# A nanobody against a Myxococcota carrier domain

The surface covered by this nanobody was a largely helical face of a carrier domain-containing protein from Myxococcota. It combined exposed hydrophobic side chains with polar and acidic ones, and took in parts of the neighboring loops.

Target sequence: MSSELETQVTTLVAETIHESTGLEVDLTPETALIDEGYLDSLTVLQLFAKLQESFEIELDMDDLTEESFGSTKGIAALVAERRG

Starting nanobody (VHH): QVQLQESGGGLVQAGGSLRLSCAASGNIDSIDGMGWYRQAPGKEREFVAGIMEDTTSYADSVKGRFTISRDNAKNTVYLQMNSLKPEDTAVYYCAALDLSRFEIYWGQGTQVTVSS

Predicted structure:
């Protein structure tokens, strides 16, 4: 897994959380997004679209999982898989 | 377990208005948020507007022109689209999120075409 991709995804997620909730968060690729309560439904809806647009990938209903969206590392792995 | 049905799309001239509706049915008690996305030919699906309780969010390209609202009694969300532009032409999809189950549901889409 490229640390550059993990950094890009971590930045995007932190920005999306801020846009949605107003919170300034310090995230690492290992931060437990669900356990820490950083993701609400509106943030996830925005993030789903932003990931597809920013990385030019398609996501579907089965891609929203605790394994994939539980951390920015998990999201980066999903992005890498879908880019091919 | 959740079905979403969009309606209200169509052909409209630039500057005109449309109101999209999305009715949710099935196991809807755990739905936390709903929203609208759109996909123009050759582009990725993009976020348009979302609503969770009384909190709303909009893409920058539609702020001031589109309004999302929710009728909890009908389990329906609406997208009021004013001052439409040709670049708003797309298939519009309703989405619903059940974060507790990590599930997102999509509608079938409704075509909006804005002619100049």

Residues are numbered sequentially along each chain, not by an antibody scheme. All structures and effects on binding described here came from computation, not from experiment.

At the start, the binder's framework residues Tyr37 and Phe47 lay against target Leu45. CDR1 and CDR2 met the stretch around target Ser41 and Leu42, while CDR3 and framework Trp106 extended across target Phe48, Met61 and Leu64. Each round made one or two replacements in the working design, meaning the best binder up to that point, and was compared with it.

## CDR2 and the target helix around Leu42

Round 1 tried Gly50Ile + Leu97Phe, and the modelled interface deteriorated sharply. Gly50 in CDR2 had only grazed target Leu42, while Leu97 in CDR3 had rested on target Ser41, Val44 and Leu45. The variant could not be placed reliably, so it had no new contacts to inspect. Both side chains grew, making crowding plausible, but neither could be blamed individually.

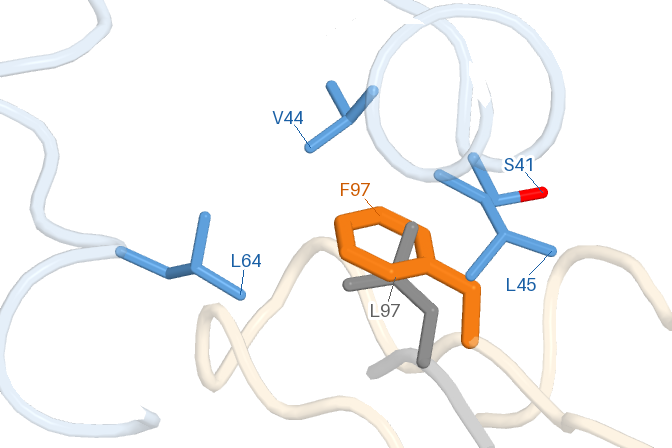
Leu97Phe near target Ser41, Val44, Leu45 and Leu64, with the old side chain gray, the new one orange and target residues blue. Dashes in these pictures mark polar contacts in a single prediction; a bond that most other predictions lack is treated as absent in the text.

With Ser57Lys in round 2, predicted affinity increased greatly. This CDR2 serine had touched target Leu42 and hydrogen-bonded to Gln46. Lysine instead reached target Glu19 and Ser20, bonding to the backbone of both. A long side chain ending in a positive donor suits exposed backbone carbonyls, which probably explained the gain. Elsewhere, binder Trp106 picked up target Asp60, and binder Leu97 lost target Leu45. This became the working design.

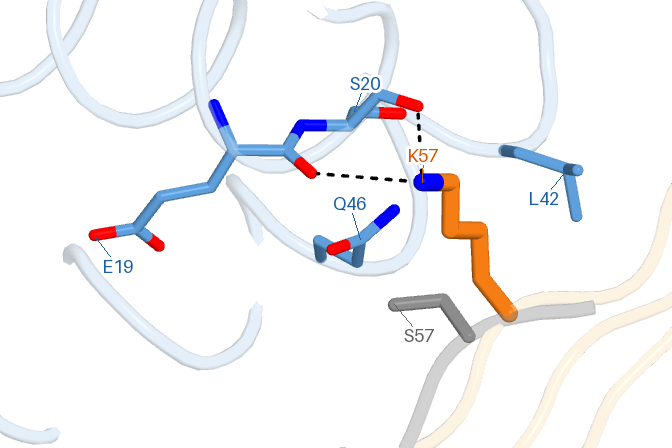
Ser57Lys with target Glu19, Ser20, Leu42 and Gln46.

Round 3, Gly35Met + Lys57Asn, sent computed binding far down. Gly35 in CDR1 had been in marginal contact with target Leu45, and no dependable binding mode emerged for the variant. Asparagine may have been too short for the backbone bonds that lysine made, or methionine too large for the glycine's space. Lys57 stayed.

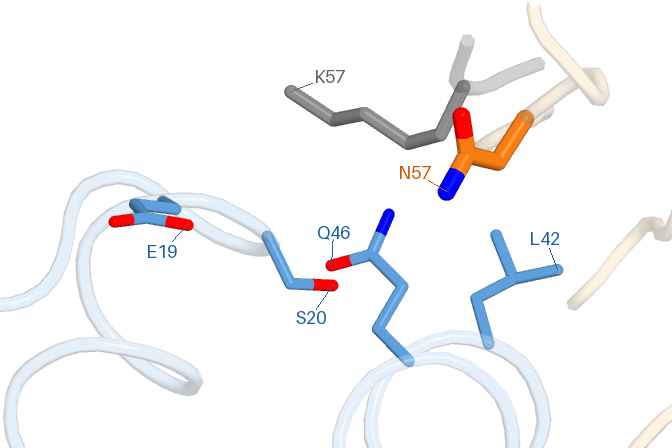
Lys57Asn with target Glu19, Ser20, Leu42 and Gln46.

## The hydrophobic patch at Phe48 and the rim at Ser41

Ile28Thr + Ile104Leu, in round 4, was predicted to be helpful. Position 28 in CDR1 had no persistent target contact with either residue. In CDR3, Ile104 had touched target Phe48, Met61 and Leu64, whereas leucine kept only Phe48, and binder Leu97 regained target Leu45. Leucine's different branching may have let CDR3 settle better, but the contacts did not clearly explain the gain, and the two replacements were never separated. Both were carried forward.

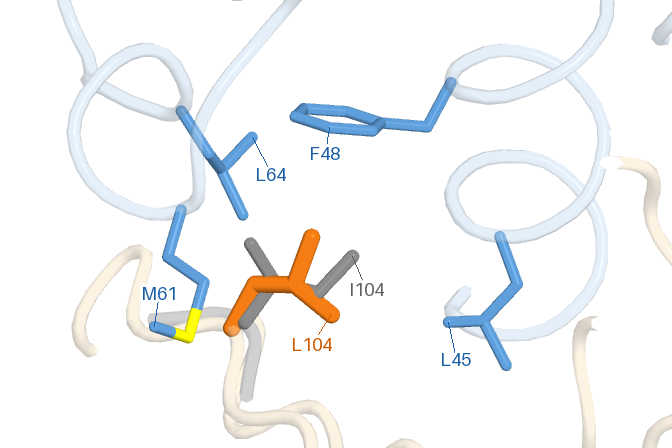
Ile104Leu among target Leu45, Phe48, Met61 and Leu64.

Round 5 tested Met52Arg, which left computed binding about level. The CDR2 methionine had covered target Asp40, Ser41 and Leu42. Arginine retained only Leu42 and formed no salt bridge with the nearby aspartate, while binder Asp32 lost its hydrogen bond to target Ser41. Those lost contacts apparently mattered little, and the working design kept Met52.

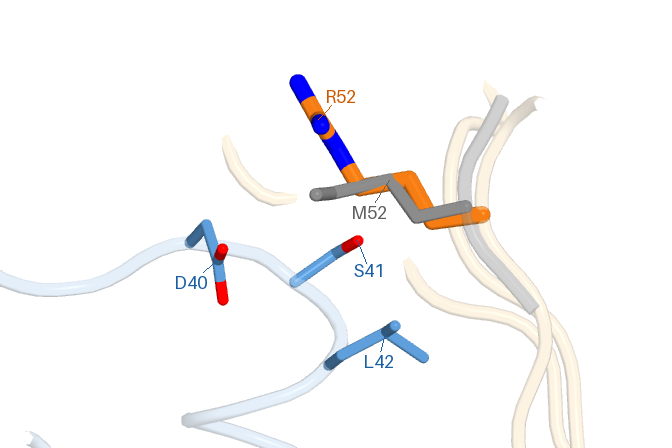
Met52Arg beside target Asp40, Ser41 and Leu42.

In round 6, Thr55Arg + Leu104Asn caused a large decrease in predicted affinity. Arg55 in CDR2 kept threonine's contact with target Leu42, adding a salt bridge to target Asp40 and a hydrogen bond to the Ser20 backbone, a bond that binder Lys57 lost. Asn104 left target Phe48 for Met61 and Leu64, bonding to the Met61 backbone. Placing an amide on a hydrophobic patch may have cost more than the new bonds returned, and Arg55 may have competed with Lys57. Neither was kept.

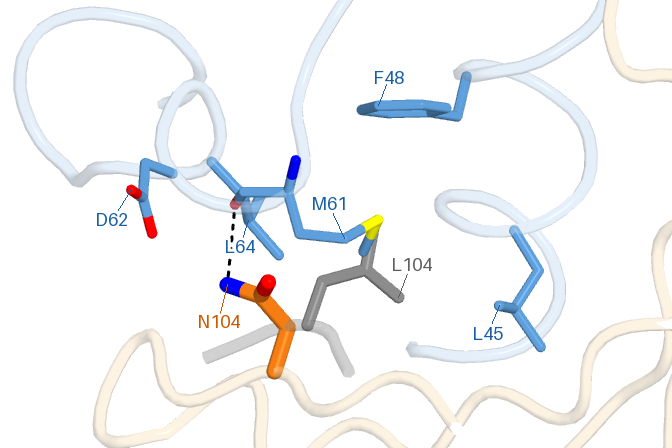
Leu104Asn with target Leu45, Phe48, Met61, Asp62 and Leu64.

Asp32Asn + Gly50Asn followed in round 7, and the modelled interface deteriorated severely. Asp32 in CDR1 had hydrogen-bonded to target Ser41, but the variant's position on the target was too uncertain to show what became of that bond. Since round 5 had lost it without penalty, suspicion fell more on adding a side chain at Gly50, next to target Leu42.

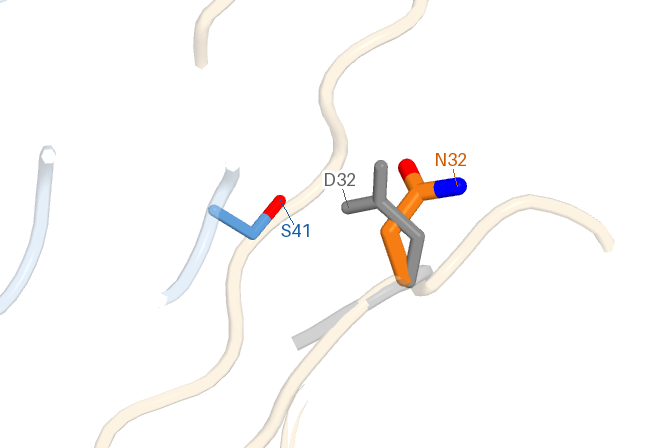
Asp32Asn near target Ser41, with the variant laid onto the earlier design's pose.

Round 8 combined Gly33Tyr + Leu104Val, and computed binding went down steeply. Gly33 in CDR1 had skimmed target Ser41 and Leu45, and tyrosine pressed against both, as well as Leu42. Val104 touched target Met61 in place of Phe48. The whole binder shifted, and its Tyr37 lost target Leu45 and Ala49, including a hydrogen bond to the Leu45 backbone. The new ring may have wedged the framework away, though the shorter valine could also have contributed.

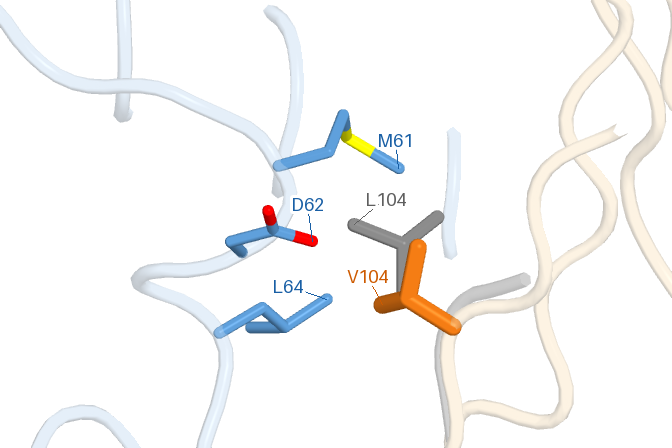
Leu104Val with target Met61, Asp62 and Leu64, the old binder laid onto the new pose.

Leu104Glu + Tyr105Phe was predicted to be very harmful in round 9. Leu104 had leaned on target Phe48, with its CDR3 neighbor Tyr105 just brushing target Met61. No trustworthy complex was obtained. Glutamate seemed the likelier cause, since it brought a negative charge to a hydrophobic patch near target Asp60 and Asp62, whereas phenylalanine merely removed a hydroxyl.

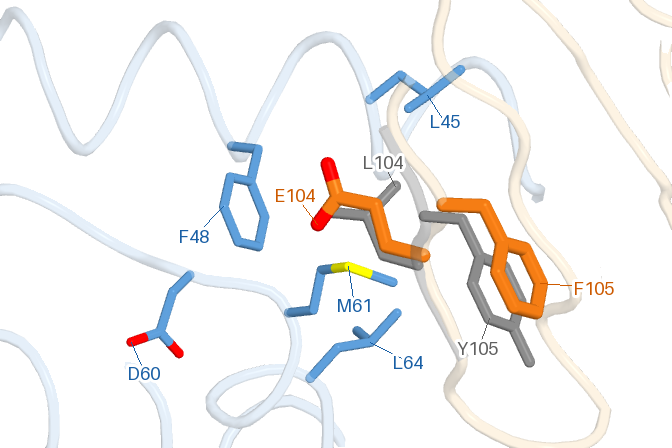
Leu104Glu + Tyr105Phe with target Leu45, Phe48, Asp60, Met61 and Leu64.

## Around target Ser20 and Asp40

Round 10 made Lys57Arg, with no real change in predicted affinity. Arginine preserved lysine's bond to the target Ser20 backbone. It added hydrogen bonds to target Ser20 and Thr43, contact with Leu42 and a salt bridge to Asp40. Either long, positive residue evidently served here, and the extra polar bonds may only have repaid the cost of shedding water. Lysine remained.

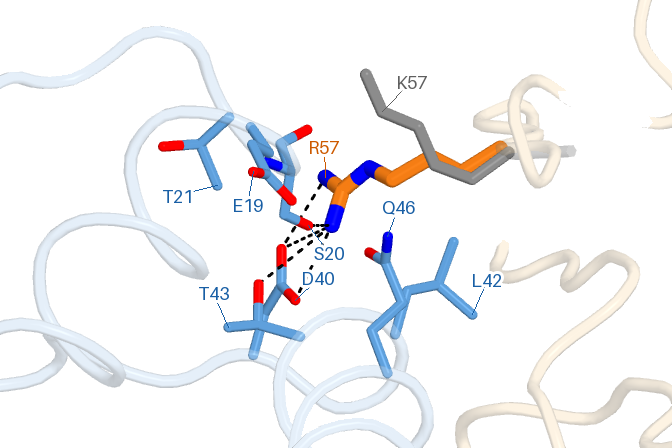
Lys57Arg with target Glu19, Ser20, Thr21, Asp40, Leu42, Thr43 and Gln46.

Leu99Met, the replacement in round 11, was predicted to be harmless but no help. In CDR3, leucine had touched target Asp40 and Val44, and methionine lay against Leu39, Ser41 and Val44. Binder Asp32 and Met52 both lost their hold on target Ser41. This looked like an even trade between similar hydrophobic residues, and it was not adopted.

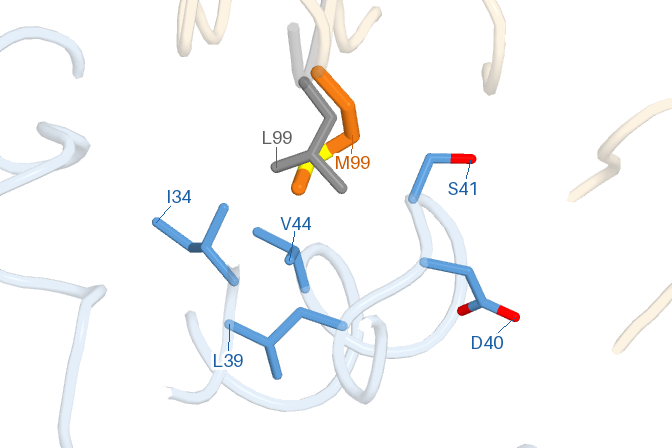
Leu99Met with target Ile34, Leu39, Asp40, Ser41 and Val44.

## CDR3 and the outer loop positions

Round 12 introduced Leu97Val + Tyr105Arg, and the modelled interface improved. Val97 kept target Ser41 and Leu45 but gave up Val44. Where tyrosine had hardly reached target Met61, Arg105 lay along it and formed a salt bridge with target Asp62. Binder Leu104 gained target Leu64, while binder Tyr37, Leu99 and Phe102 each shed a contact. Charge pairing at this acidic edge was an appealing explanation, but the smaller valine might also have eased the fit. The pair entered the working design together.

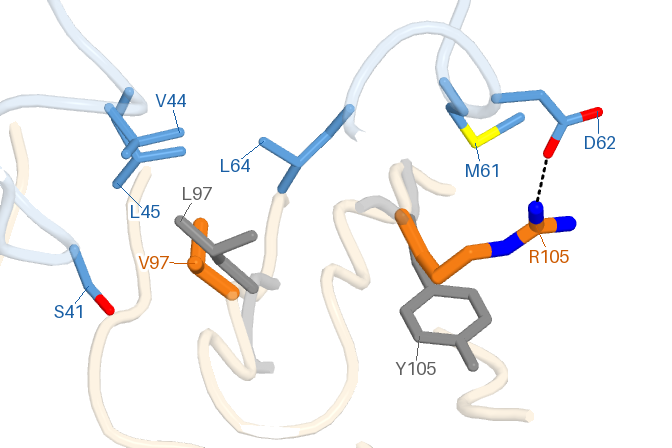
Leu97Val + Tyr105Arg with target Ser41, Val44, Leu45, Met61, Asp62 and Leu64.

Computed binding held steady with Asp29Phe in round 13. Neither side chain at this CDR1 position engaged the target consistently, so the aromatic ring had nothing to bury itself against. Binder Phe102 regained target Leu64 without evident benefit, and Asp29 was retained.

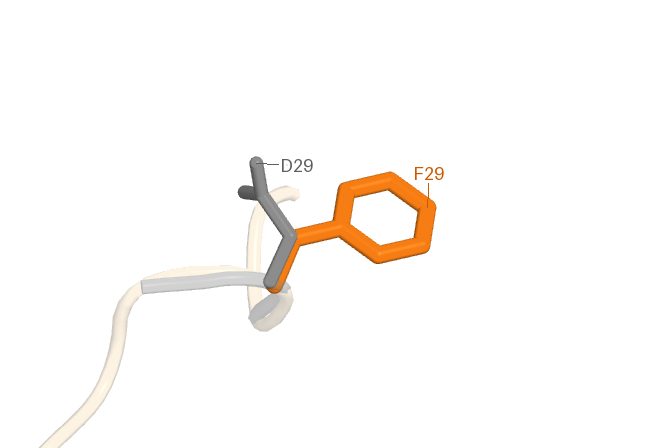
Asp29Phe, with no target residue close enough to be drawn.

In round 14, Asp54Glu + Ser100Ala left the modelled interface about as good as before. Position 54 in CDR2 and position 100 in CDR3 had no lasting target contacts before or after. Binder Lys57 lost its bond to the target Glu19 backbone, which suggested that this bond was dispensable. The pair was set aside.

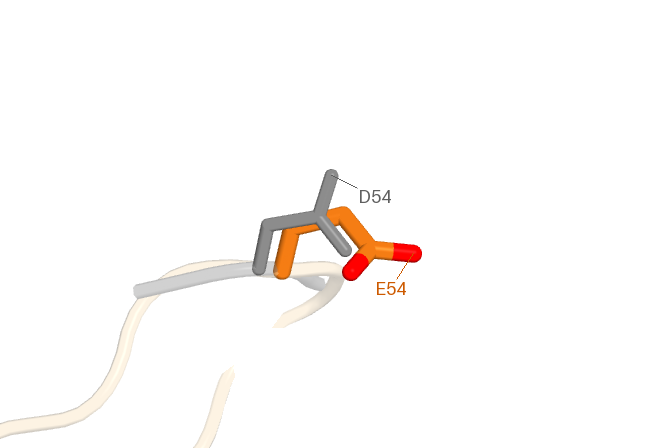
Asp54Glu, with no target residue near enough to show.

Round 15 paired Gly50Leu + Arg105Asn, and predicted affinity decreased drastically. The variant found no convincing placement. Leucine added bulk beside target Leu42, while the short, neutral asparagine could not reproduce arginine's salt bridge to target Asp62. Earlier designs had docked without that bridge, so position 50 was the stronger suspect.

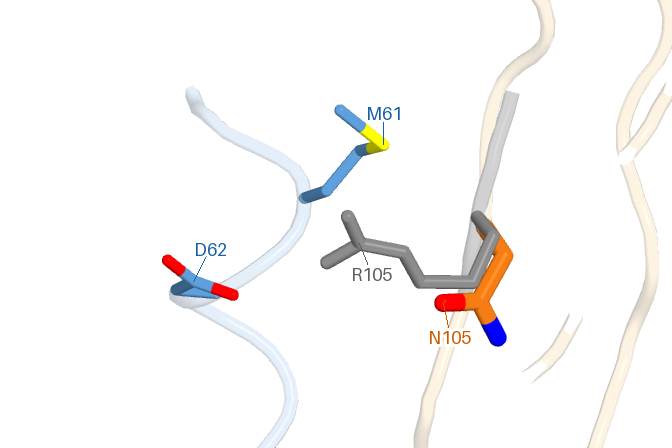
Arg105Asn near target Met61 and Asp62, with the variant laid onto the earlier design's pose.

Glu53Gly was predicted to be neutral in round 16. This CDR2 position made no stable contact with the target as either residue, so removing the side chain and its charge apparently cost nothing. The working design was unchanged.

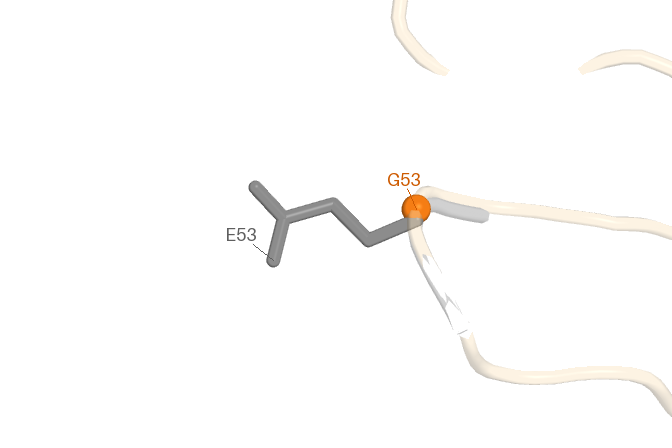
Glu53Gly, with no target residue within drawing range.

## The surface around Leu45 and the loops facing it

Round 17, Leu104Phe, produced essentially the same computed binding. Phenylalanine maintained leucine's contacts with target Phe48 and Leu64 and also reached Leu45. The patch seemed to have room for a larger hydrophobic residue without rewarding it, so Leu104 stayed.

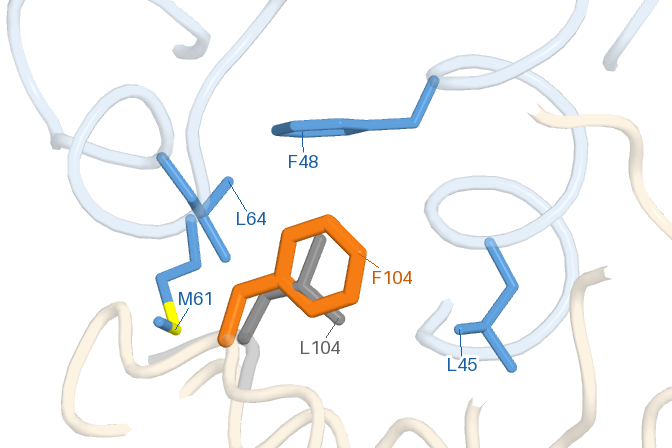
Leu104Phe among target Leu45, Phe48, Met61 and Leu64.

Ser100Ala was tested alone in round 18, and predicted affinity hardly moved. As in round 14, neither residue made regular contact with the target, and the serine hydroxyl appeared unimportant. The replacement was not carried forward.

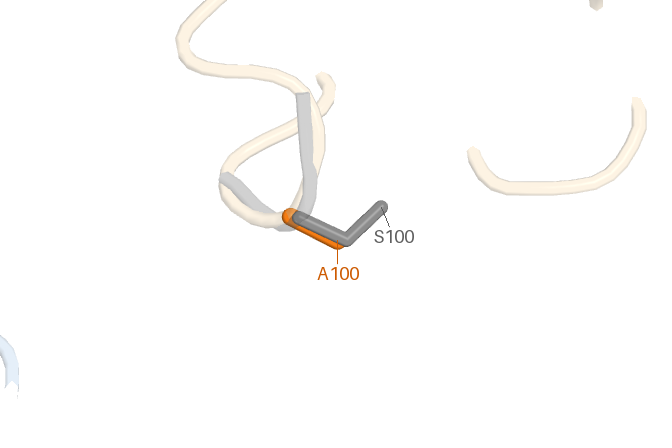
Ser100Ala, with no target residue close enough to appear.

With Gly33Ser + Gly50Leu in round 19, the modelled interface deteriorated badly. The two glycines had lightly touched target Ser41 and Leu42, respectively, and the variant's binding mode could not be determined with confidence. Every replacement of Gly50 had now ended this way, whatever accompanied it. That pointed to a lack of room or a need for glycine's backbone flexibility, although the position was never changed alone.

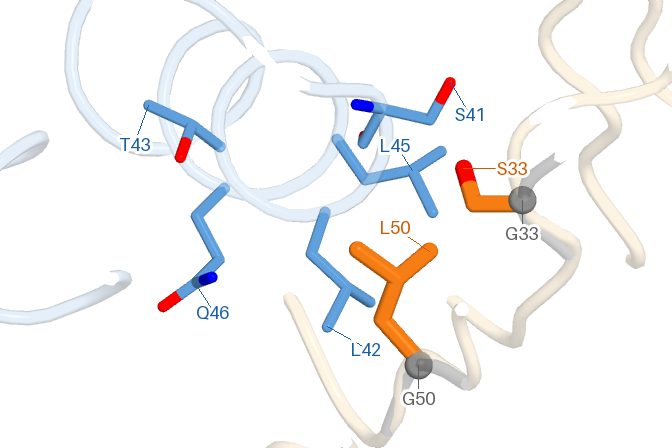
Gly50Leu + Gly33Ser near target Ser41, Leu42, Thr43, Leu45 and Gln46, with the variant laid onto the earlier design's pose.

## The resulting complex

The best design overall came from round 12 and carried Ile28Thr + Ser57Lys + Leu97Val + Ile104Leu + Tyr105Arg. Its computed binding was far above that of the starting nanobody, and its interface was predicted with confidence.

Final sequence: QVQLQESGGGLVQAGGSLRLSCAASGNTDSIDGMGWYRQAPGKEREFVAGIMEDTTKYADSVKGRFTISRDNAKNTVYLQMNSLKPEDTAVYYCAAVDLSRFELRWGQGTQVTVSS

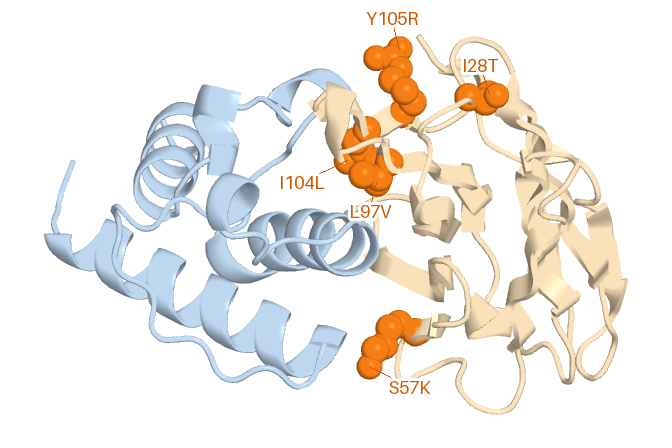
The whole final complex, with the target pale blue, the binder pale orange and the side chains that differ from the start as orange spheres.

## What this target wants from a binder

The predictions favored a hydrophobic center with positive residues at its edges. Binder Tyr37, Phe47 and Val97 covered target Leu45, Met52 and Thr55 covered target Leu42, Phe102 lay on target Ile34, Thr65 and Glu66, and Trp106 met target Phe48 and Met61. Of these, the aromatic residues were never varied, so their role rested on contacts alone. At binder position 104, facing target Phe48 and Leu64, leucine and phenylalanine did equally well, and position 99 accepted leucine or methionine.

The clearest predicted preference was for a long, positive side chain at binder position 57, lysine or arginine, reaching the target backbone at Ser20. Arginine at 105, opposite target Asp62, was favored in combination with valine at 97. The replacements tried at binder positions 29, 53, 54 and 100 made little difference.

The predictions argued against replacing binder Gly50 and, less firmly, Gly33 or Gly35, and against a polar, acidic or small residue at 104, though all of that evidence came from paired replacements. Extra hydrogen bonds and salt bridges did not by themselves raise computed binding, and the favored designs left the close fit over target Leu42 and Leu45 intact.